# Side-chain substitutions in a minibinder against a DUF3617 family protein

The target was a DUF3617 family protein from Sphingomonadales.

Target sequence: MLTALLILAASATGPSADPLAQARAGKVQCVMPNEATKTCMGLTSYKINADGSFETTTTLLIAPQPLITMTVKSPGTVKDGALCGPVNKADFEAALIEMDGKPANDAVVSAVRGQMAGALAPMDGKMGCGTEAPDGTVTVTLDGVAHPEMTQKTKWVNPGDGYKVGQ

Starting binder sequence: MVEKIKKLIKELKKKDLKKLSFFLYFLYNFASSLFESYEDNDDDDGDEDDEIILKIILFPLEQVKKQLKN

Modelled complex:
């Protein structure tokens, strides 16, 4: 599932005022976790800036065998208890494409980057916001409009817990 | 694999694509568009890159098919 192509947003569970609490604790966010295999369709890490904004690095599953991943970096802010960031076609045009943990060759890179950026065109420039429920589901708005079809299951995990992008 | 992808796209076109969530429709469009680009390139010599690109196309189409079974 490529649902992590949109802004991956998460907040702390419960009524906490800090939706970045799990990220501050050093956790990363596993999107669409498979507990039997400890795999994720996407994995997001956070770098939190002094002003409270953040940068995400999200690795997405493109294909499972060979393992092909796309790593996208995006900026984000906290707004009204949600984690928000723009959907930028350009961030996907610049994404790192790897095959089995090594840089993919130019043909694969060009194919994935170009087609992914093209597919995002209808959403390009929109502000995505995600609000996490206590059970780890994240609901999404684009430019303030609810998109319940974009709801994602997520789980915060420690880097050493063995979760990885795959199927 | 090309024939498998062609059949799968044809099969999915017969489905009511309005029933897809926005994300699944996105995945369908991504894979379909990449396959069209692949087919338009007549220097296809069946090399290792071609196989990889076809797997990148196939994976999301299979995810869409799986979701439409519900």
């Amino acid at each position: 599932m490529l649902t992590a192509l949109l802004i991956l947003a998460a907040s702390a569970t419960g009524p906490s005022a800090d939706p970045l609490a799990q990220a501050r604790a050093g956790k990363v966010q596993c999107v669409m976790p498979n507990e039997a295999t400890k795999t994720c369709m996407g994995l997001t890490s956070y770098k939190i800036n002094a002003d409270g904004s953040f940068e995400t690095t999200t690795t997405l599953l493109i294909a499972p065998q060979p393992l092909i991943t796309m790593t996208v970096k995006s900026p984000g802010t906290v707004k009204d208890g949600a984690l928000c960031g723009p959907v930028n076609k350009a961030d996907f045009e610049a994404a790192l494409i790897e095959m089995d943990g090594k840089p993919a060759n130019d043909a694969v890179v060009s194919a994935v980057r170009g087609q992914m950026a093209g597919a995002l065109a209808p959403m390009d420039g929109k502000m995505g916001c995600g609000t996490e429920a206590p059970d780890g589901t994240v609901t999404v708005t684009l430019d303030g409009v609810a998109h319940p079809e974009m709801t994602q299951k997520t789980k915060w995990v420690n880097p050493g817990d063995g979760y990885k992008v795959g199927q | 694999m090309v024939e498998k992808i062609k059949k799968l796209i044809k099969e999915l076109k017969k489905k009511d694509l309005k029933k897809l969530s926005f994300f699944l429709y996105f995945l369908y469009n991504f894979a379909s568009s990449l396959f069209e680009s692949y087919e338009d390139n007549d220097d296809d010599d069946g090399d290792e890159d071609d196989e990889i690109i076809l797997k990148i196309i196939l994976f999301p189409l299979e995810q869409v098919k799986k979701q439409l079974k519900n």

All structures and outcomes here were computed, so each comparison reflects a predicted interface and no measured affinity.

## Trial 1: F26Y+L27A+F30M+F59I

The starting binder served as the template, the best design so far. On its second helix, Phe26 touched target Met116, Ala119, Leu120 and Met123, Leu27 touched Met1 and Leu2, and Phe30 touched Gln115 and Met116. On the third helix, Phe59 lay against target Met41, Leu61 through Pro64, and Gln167.

Predicted affinity decreased sharply, and no reliable binding arrangement emerged. Altering so much nonpolar surface at once probably spoiled the fit.

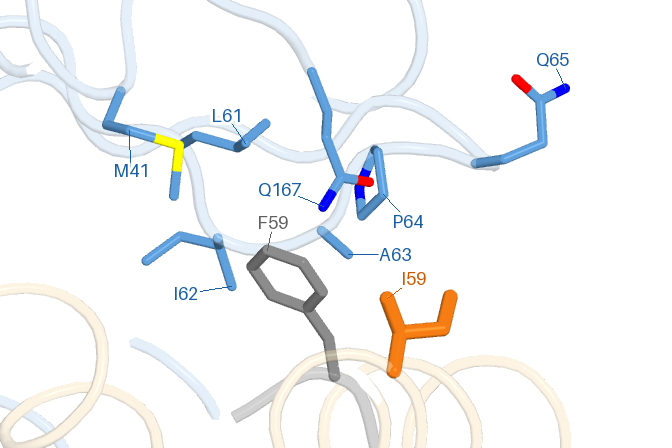
F59I near target Met41, Leu61 through Gln65, and Gln167, with the old side chain gray, the new one orange and target residues blue. Throughout, dashed lines are the polar contacts of just the one model drawn; the text follows the consensus of the predictions, so the two can differ.

## Trial 2: S33R

Binder Ser33, on the second helix, only grazed target Gln115. Replacing it gave a large predicted gain, and the variant became the template.

Arg33 hydrogen-bonded to target Gln115 and packed against it, Gly118 and Ala119. Arginine's long stem and hydrogen-bonding tip likely suited a surface that serine could hardly reach, outweighing the contacts lost at binder Ile53 and Phe59.

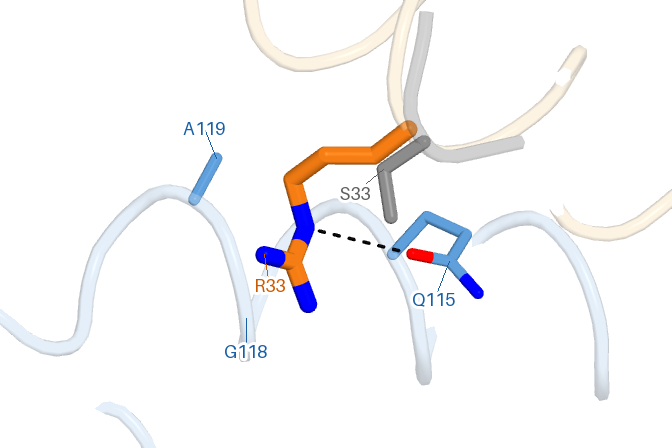
S33R beside target Gln115, Gly118 and Ala119.

## Trial 3: R33Y+F59L

Binder Arg33 held the hydrogen bond to target Gln115, while Phe59 covered target Leu61 through Pro64 and Gln167. The modelled interaction became much weaker, with no dependable placement of the binder. Tyrosine lacks arginine's flexibility and leucine lacks a broad ring, so either could have been responsible.

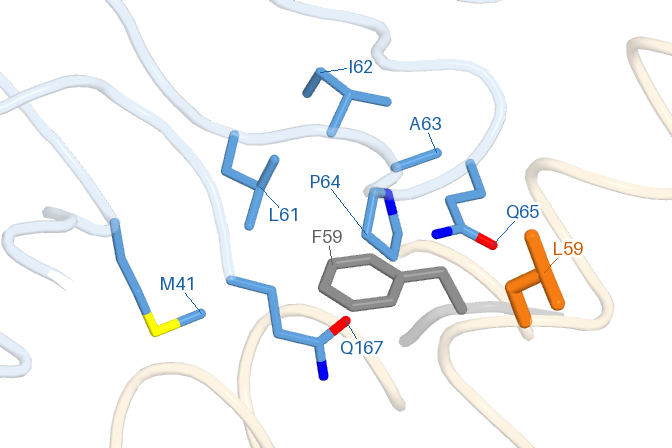
F59L near target Met41, Leu61 through Gln65, and Gln167.

## Trial 4: F23Y+R33K+L34I+I52F

Binder Phe23 touched target Met1, Leu2, Met32 and Met41. Arg33 bonded to target Gln115, Leu34 met Ala111 and Gln115, and Ile52 met Met99 and Val108.

The predicted loss was large, and the complex could not be modelled with confidence. Lysine retained the charge at position 33 but may not have reproduced arginine's bonding geometry; the other substitutions could also have contributed.

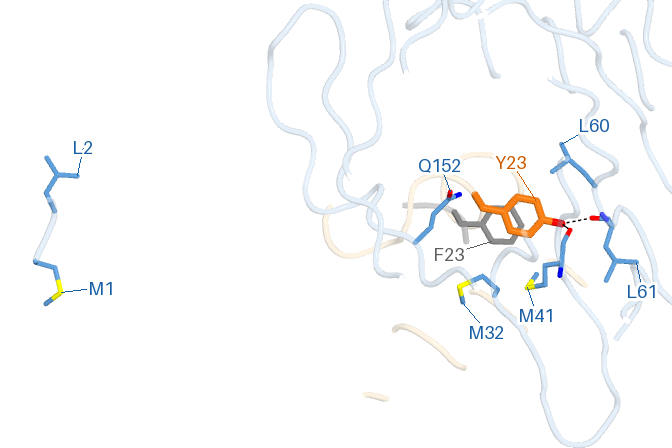
F23Y near target Met1, Leu2, Met32 and Met41.

## Trial 5: F22R+F30Q

Binder Phe22 packed against target Met123, Glu149 and Met150 and shared a backbone hydrogen bond with Glu149. Phe30 rested on target Val112, Gln115 and Met116.

Predicted affinity fell steeply. Arg22 merely brushed target His147 and Glu149, Gln30 touched Gln115 and Gly118, and Arg33 lost its hydrogen bond. Polar side chains were probably poor partners for the methionines and valine that the rings had covered.

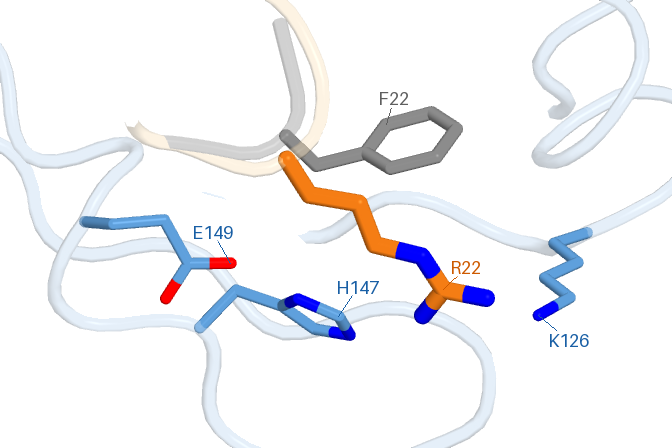
F22R near target Lys126, His147 and Glu149, with the old binder superimposed on the new pose.

## Trial 6: F23L+F26W+L34R+I56V

Binder Phe23 lay by the target's N-terminus, Met32 and Met41, Phe26 by Met116 through Met123, and Leu34 by Ala111 and Gln115. On the third helix, Ile56 contacted target Ile62, Ile68 and Val112.

The modelled interaction weakened greatly and the binder shifted. Trp26 now met target Ala119 and Pro122, Leu23 made only glancing contact, and Arg34 retained Ala111. Val56 lost Ile68, though its backbone bonded to Gln115. The bulky tryptophan may have displaced the helix, but its effect was not isolated.

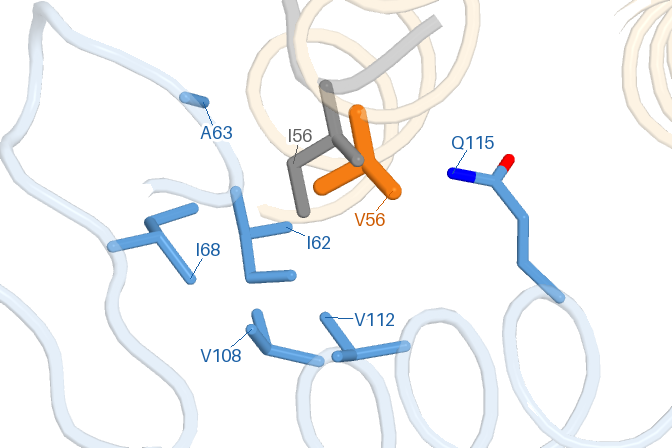
I56V near target Ile62, Ile68, Val112 and Gln115.

## Trial 7: P60V

Binder Pro60, on the third helix, had no consistent target contact. Predicted affinity was essentially unchanged, so the template stayed. Val60 only skimmed target Ile62 while binder Ile56 lost Val112, suggesting little net benefit.

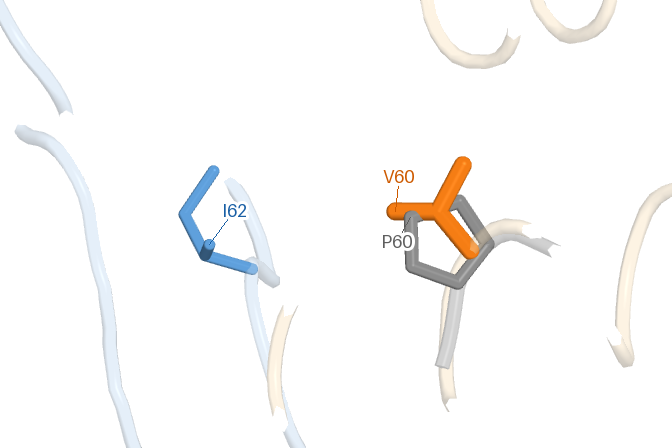
P60V beside target Ile62.

## Trial 8: F23Y+N29I+I52Y+K55S

Binder Phe23 touched target Met1, Leu2, Met32 and Met41, and Ile52 touched Met99 and Val108. Asn29 grazed target Ala119, and Lys55 grazed Ala63, Gln65 and Pro66.

A clear predicted loss followed. Yet Tyr23 hydrogen-bonded to the backbone of target Leu61, Ile29 packed on Ala119, and Tyr52 added Pro66. Although Tyr23 lost Met1 and Ser55 had no lasting contact, the contacts did not readily explain the decline.

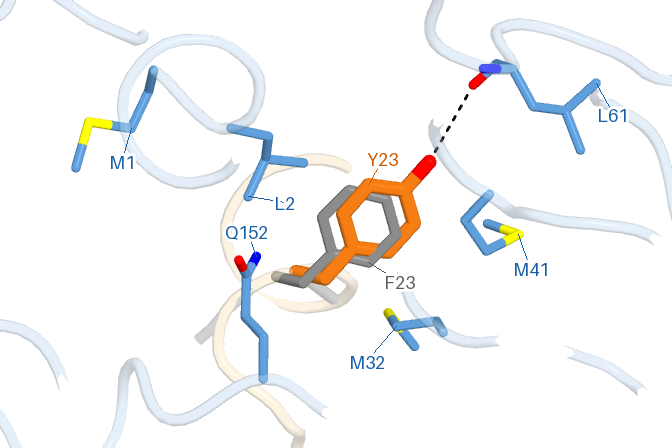
F23Y near target Leu2, Met32, Met41 and Leu61.

## Trial 9: F22S+L34N+I53M+K55V

Binder Phe22 covered target Met123, Glu149 and Met150, and Leu34 touched Ala111 and Gln115. Ile53 lay loosely by target Ala107 and Ala111, as did Lys55 by Ala63, Gln65 and Pro66.

Predicted affinity dropped heavily, leaving the binder's position uncertain. Small polar residues at positions 22 and 34 plausibly removed useful hydrophobic packing.

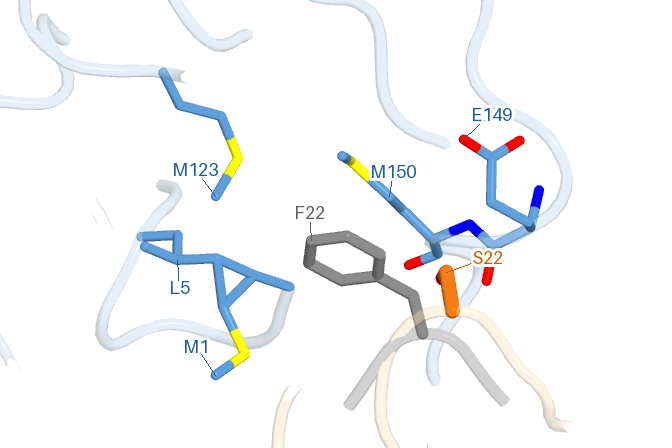
F22S near target Met123, Glu149 and Met150.

## Trial 10: F26I+R33N

Binder Phe26 spanned target Met116, Ala119, Leu120 and Met123, and Arg33 bonded to Gln115. The pair of substitutions produced a large predicted loss.

Ile26 retained only target Met123, and Asn33 scarcely reached Gln115. Given trial 2, shortening residue 33 was a likely cause, perhaps compounded by reduced packing at position 26.

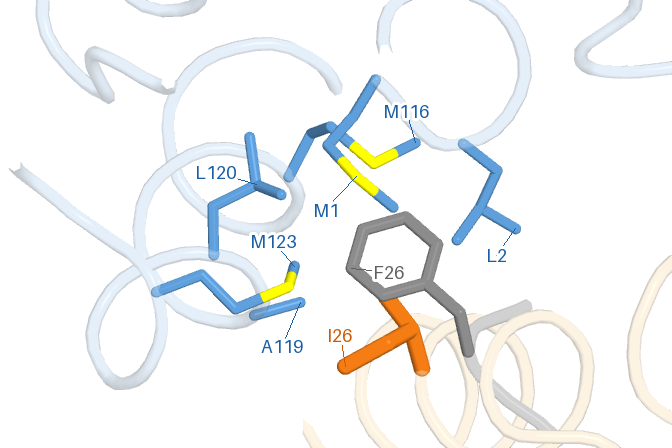
F26I near target Met116, Ala119, Leu120 and Met123.

## Trial 11: F22Y+F26M+S37D+I53V

Binder Phe22 and Phe26 shared target Met123, with Phe22 also reaching Glu149 and Met150, and Phe26 reaching Met116, Ala119 and Leu120. Ser37 brushed target Gln115, and Ile53 brushed Ala107 and Ala111.

The modelled interaction was far weaker. Tyr22 kept only target Met123, and Met26 only Ala119 and Leu120. Asp37 remained marginal and Val53 lost touch. Thinner coverage of the target's methionines may have accounted for the loss.

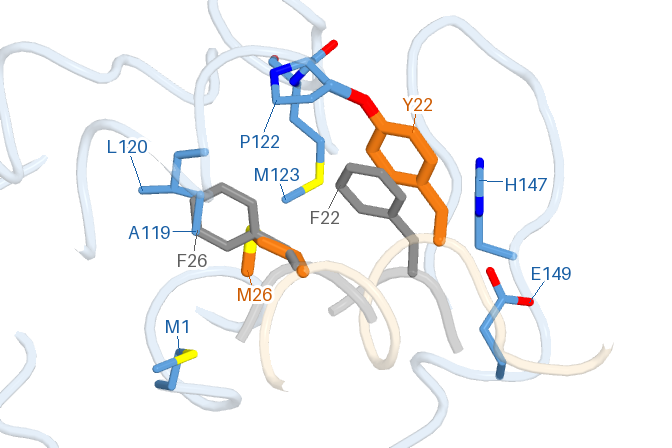
F22Y+F26M near target Ala119, Leu120, Met123 and Glu149, with the old binder superimposed on the new pose.

## Trial 12: K15Y+L27M

In this template, neither binder Lys15, in a loop, nor Leu27, on the second helix, touched the target consistently. Predicted affinity increased, and both substitutions entered the template.

Met27 packed against target Met116, whereas Tyr15 stayed clear of the interface. Binder Phe59 regained target Met41 and binder Gln63 bonded to Gln167, though Phe22 stopped packing on Glu149. Methionine's flexible reach was the likelier explanation, but it was not tested alone.

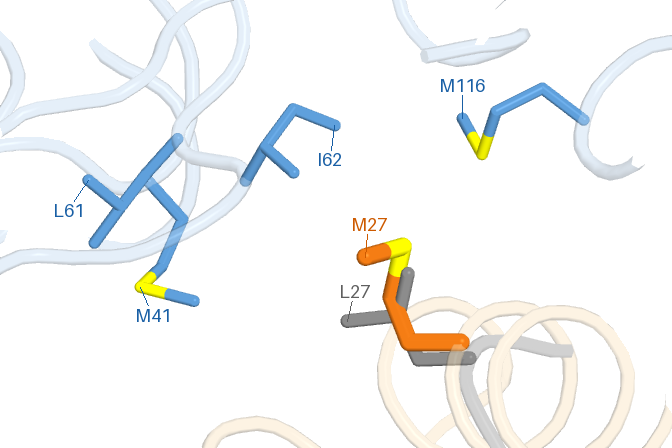
L27M near target Met41, Leu61, Ile62 and Met116.

## Trial 13: M27I+F30L

Binder Met27 touched target Met116, and Phe30 now bridged Ile62, Val112, Gln115 and Met116. Predicted affinity decreased greatly.

Ile27 only grazed target Met41, Leu30 lost Ile62 and Val112, and the bond from binder Gln63 disappeared. Both replacements were hydrophobic, which suggested that reach and shape mattered as well.

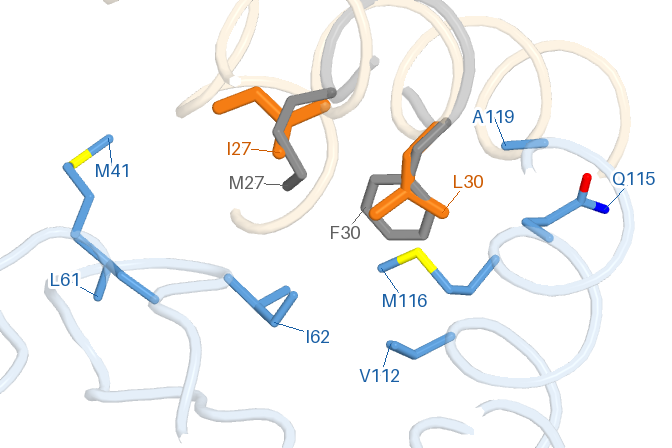
F30L+M27I near target Met41, Ile62, Val112, Gln115 and Met116.

## Trial 14: D49L+I56W

On the binder's third helix, Asp49 hydrogen-bonded to target Asn105 and touched Ala107, while Ile56 sat among Ile62, Ile68 and Val112.

The result was a severe predicted loss without a trustworthy model of the complex. A leucine side chain cannot hydrogen-bond, and tryptophan may have overfilled the site at position 56.

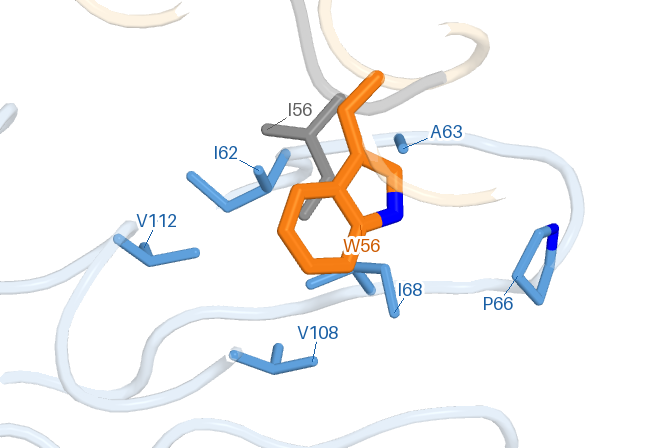
I56W near target Ile62, Ile68, Val108 and Val112.

## Trial 15: F26M+F30L+D49E+I56V

Binder Phe26 and Phe30 together covered target Met1, Ile62 and the helix face from Val112 to Met123. Asp49 bonded to target Asn105, and Ile56 met Ile62, Ile68 and Val112.

The modelled interaction weakened substantially. Met26 kept only target Ala119 and Leu120, Leu30 only Gln115 and Met116, and Val56 only Ile62. Glu49 still touched Asn105 but lost the hydrogen bond. Individually conservative substitutions apparently added up to a loose interface.

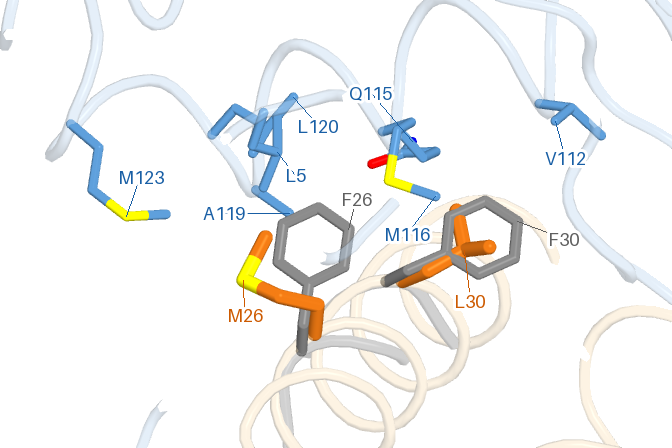
F26M+F30L near target Val112, Gln115, Met116, Ala119, Leu120 and Met123.

## Trial 16: S37Y+K55R

Binder Ser37 lightly touched target Gln115, and Lys55 lightly touched Ala63, Gln65 and Pro66. Predicted affinity held about level, and neither substitution was kept.

Tyr37 packed on target Ala111 and Gln115, and Arg55 bonded to the Gln65 backbone. These additions may have been offset as binder Phe22 lost target Met1 and Phe23 lost Met32 and Met41.

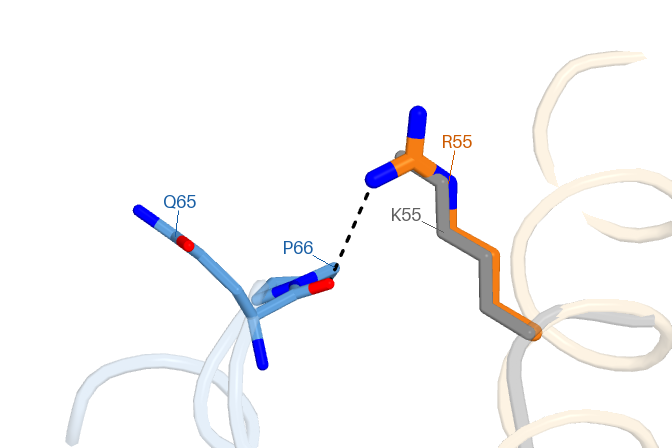
K55R beside target Gln65 and Pro66.

## Trial 17: I56Y

Binder Ile56 nestled among target Ile62, Ile68 and Val112. This substitution alone caused a large predicted loss, and no convincing bound arrangement remained. The aliphatic site probably could not accommodate a large ring with a polar hydroxyl, consistent with the result involving tryptophan in trial 14.

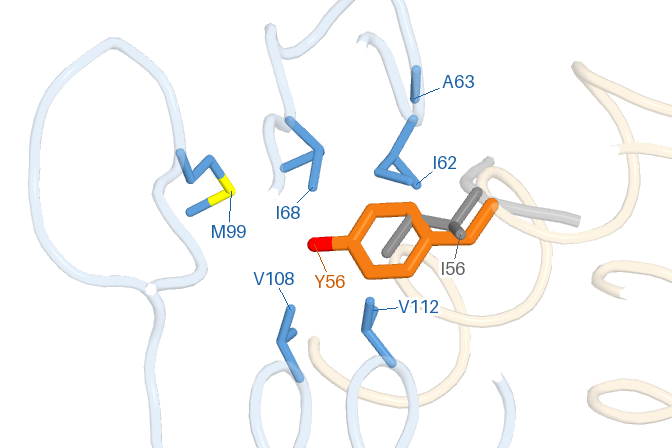
I56Y near target Ile62, Ile68, Met99, Val108 and Val112.

## Trial 18: K18R+F23L+F26V+N29H

Binder Lys18, in a loop, had no stable contact, and Asn29 grazed target Ala119. Phe23 touched target Met32 and Met41, while Phe26 touched Met1, Met116, Ala119, Leu120 and Met123.

The modelled interaction got stronger, and all four substitutions joined the template. Leu23 kept target Met41 and gained a backbone hydrogen bond to Gln152, while Val26 touched only Leu120. Arg18 and His29 just brushed target Glu149 and Ala119, respectively. Binder Ser21 now packed on target Gln152, Leu24 on Met32, and Met27 on Ile62 instead of Met116, although Leu34 lost Ala111 and Ile52 lost Val108.

Smaller side chains may have let the start of the second helix settle against the target. Since F23L and other replacements of Phe26 had appeared in unfavorable combinations, any benefit probably depended on the accompanying residues.

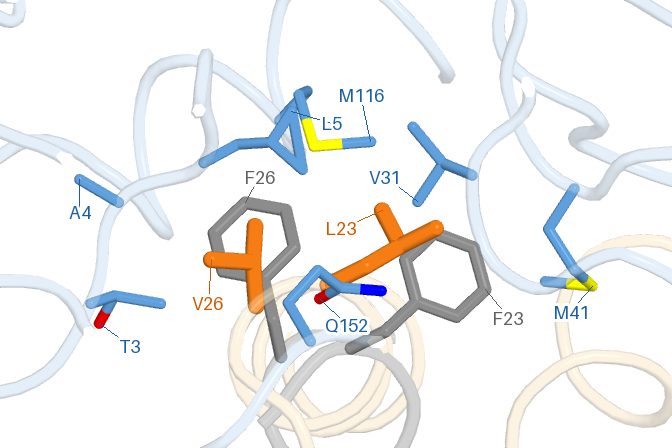
F26V+F23L near target Leu5, Val31, Met41, Met116 and Gln152.

## Trial 19: L24M+I53F

Binder Leu24 packed on target Met32, and Ile53 grazed Val108 and Ala111. Predicted affinity changed little, and the template was retained.

Met24 preserved the contact with target Met32, and Phe53 packed against Ala107, Val108 and Ala111. Binder Ile56 lost target Val112, however, so packing may simply have been redistributed.

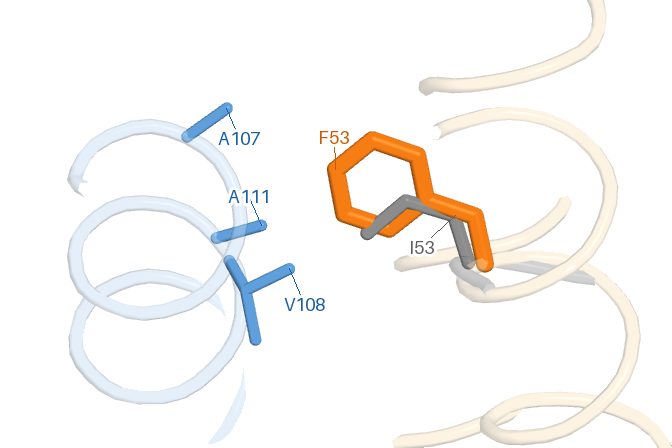
I53F beside target Ala107, Val108 and Ala111.

## The resulting design and the target's preferences

The best design came from trial 18 and carried K15Y+K18R+F23L+F26V+L27M+N29H+S33R. Its interface was confidently modelled, with a large predicted gain over the starting binder.

Final binder sequence: MVEKIKKLIKELKKYDLRKLSFLLYVMYHFASRLFESYEDNDDDDGDEDDEIILKIILFPLEQVKKQLKN

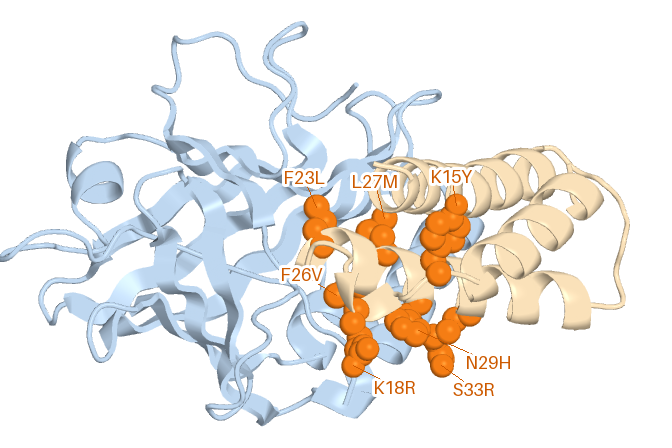
The whole final complex, with the target pale blue, the binder pale orange and side chains differing from the start as orange spheres.

The predictions favored a mainly hydrophobic face on the binder's second and third helices, with hydrogen bonds at its edges. The clearest preferences came from single substitutions: arginine at binder position 33, reaching target Gln115, and a compact isoleucine at position 56, among target Ile62, Ile68 and Val112.

Evidence from combined substitutions favored keeping binder Phe22 against target Met123 and Met150, Phe30 against Ile62, Val112 and Met116, and Phe59 against Met41 and Leu61 through Pro64. It also supported flexible Met27, nonpolar Leu34 and Ile52, and Asp49 bonded to target Asn105. Binder positions 23 and 26 did not need rings, since leucine and valine served together in the best design.

The models argued against bulky aromatics at binder position 56, shorter residues at 33, and polar or smaller replacements at 22 and 30. Extra contacts at positions 37, 53, 55 and 60 brought no predicted gain, and in each case packing was lost elsewhere.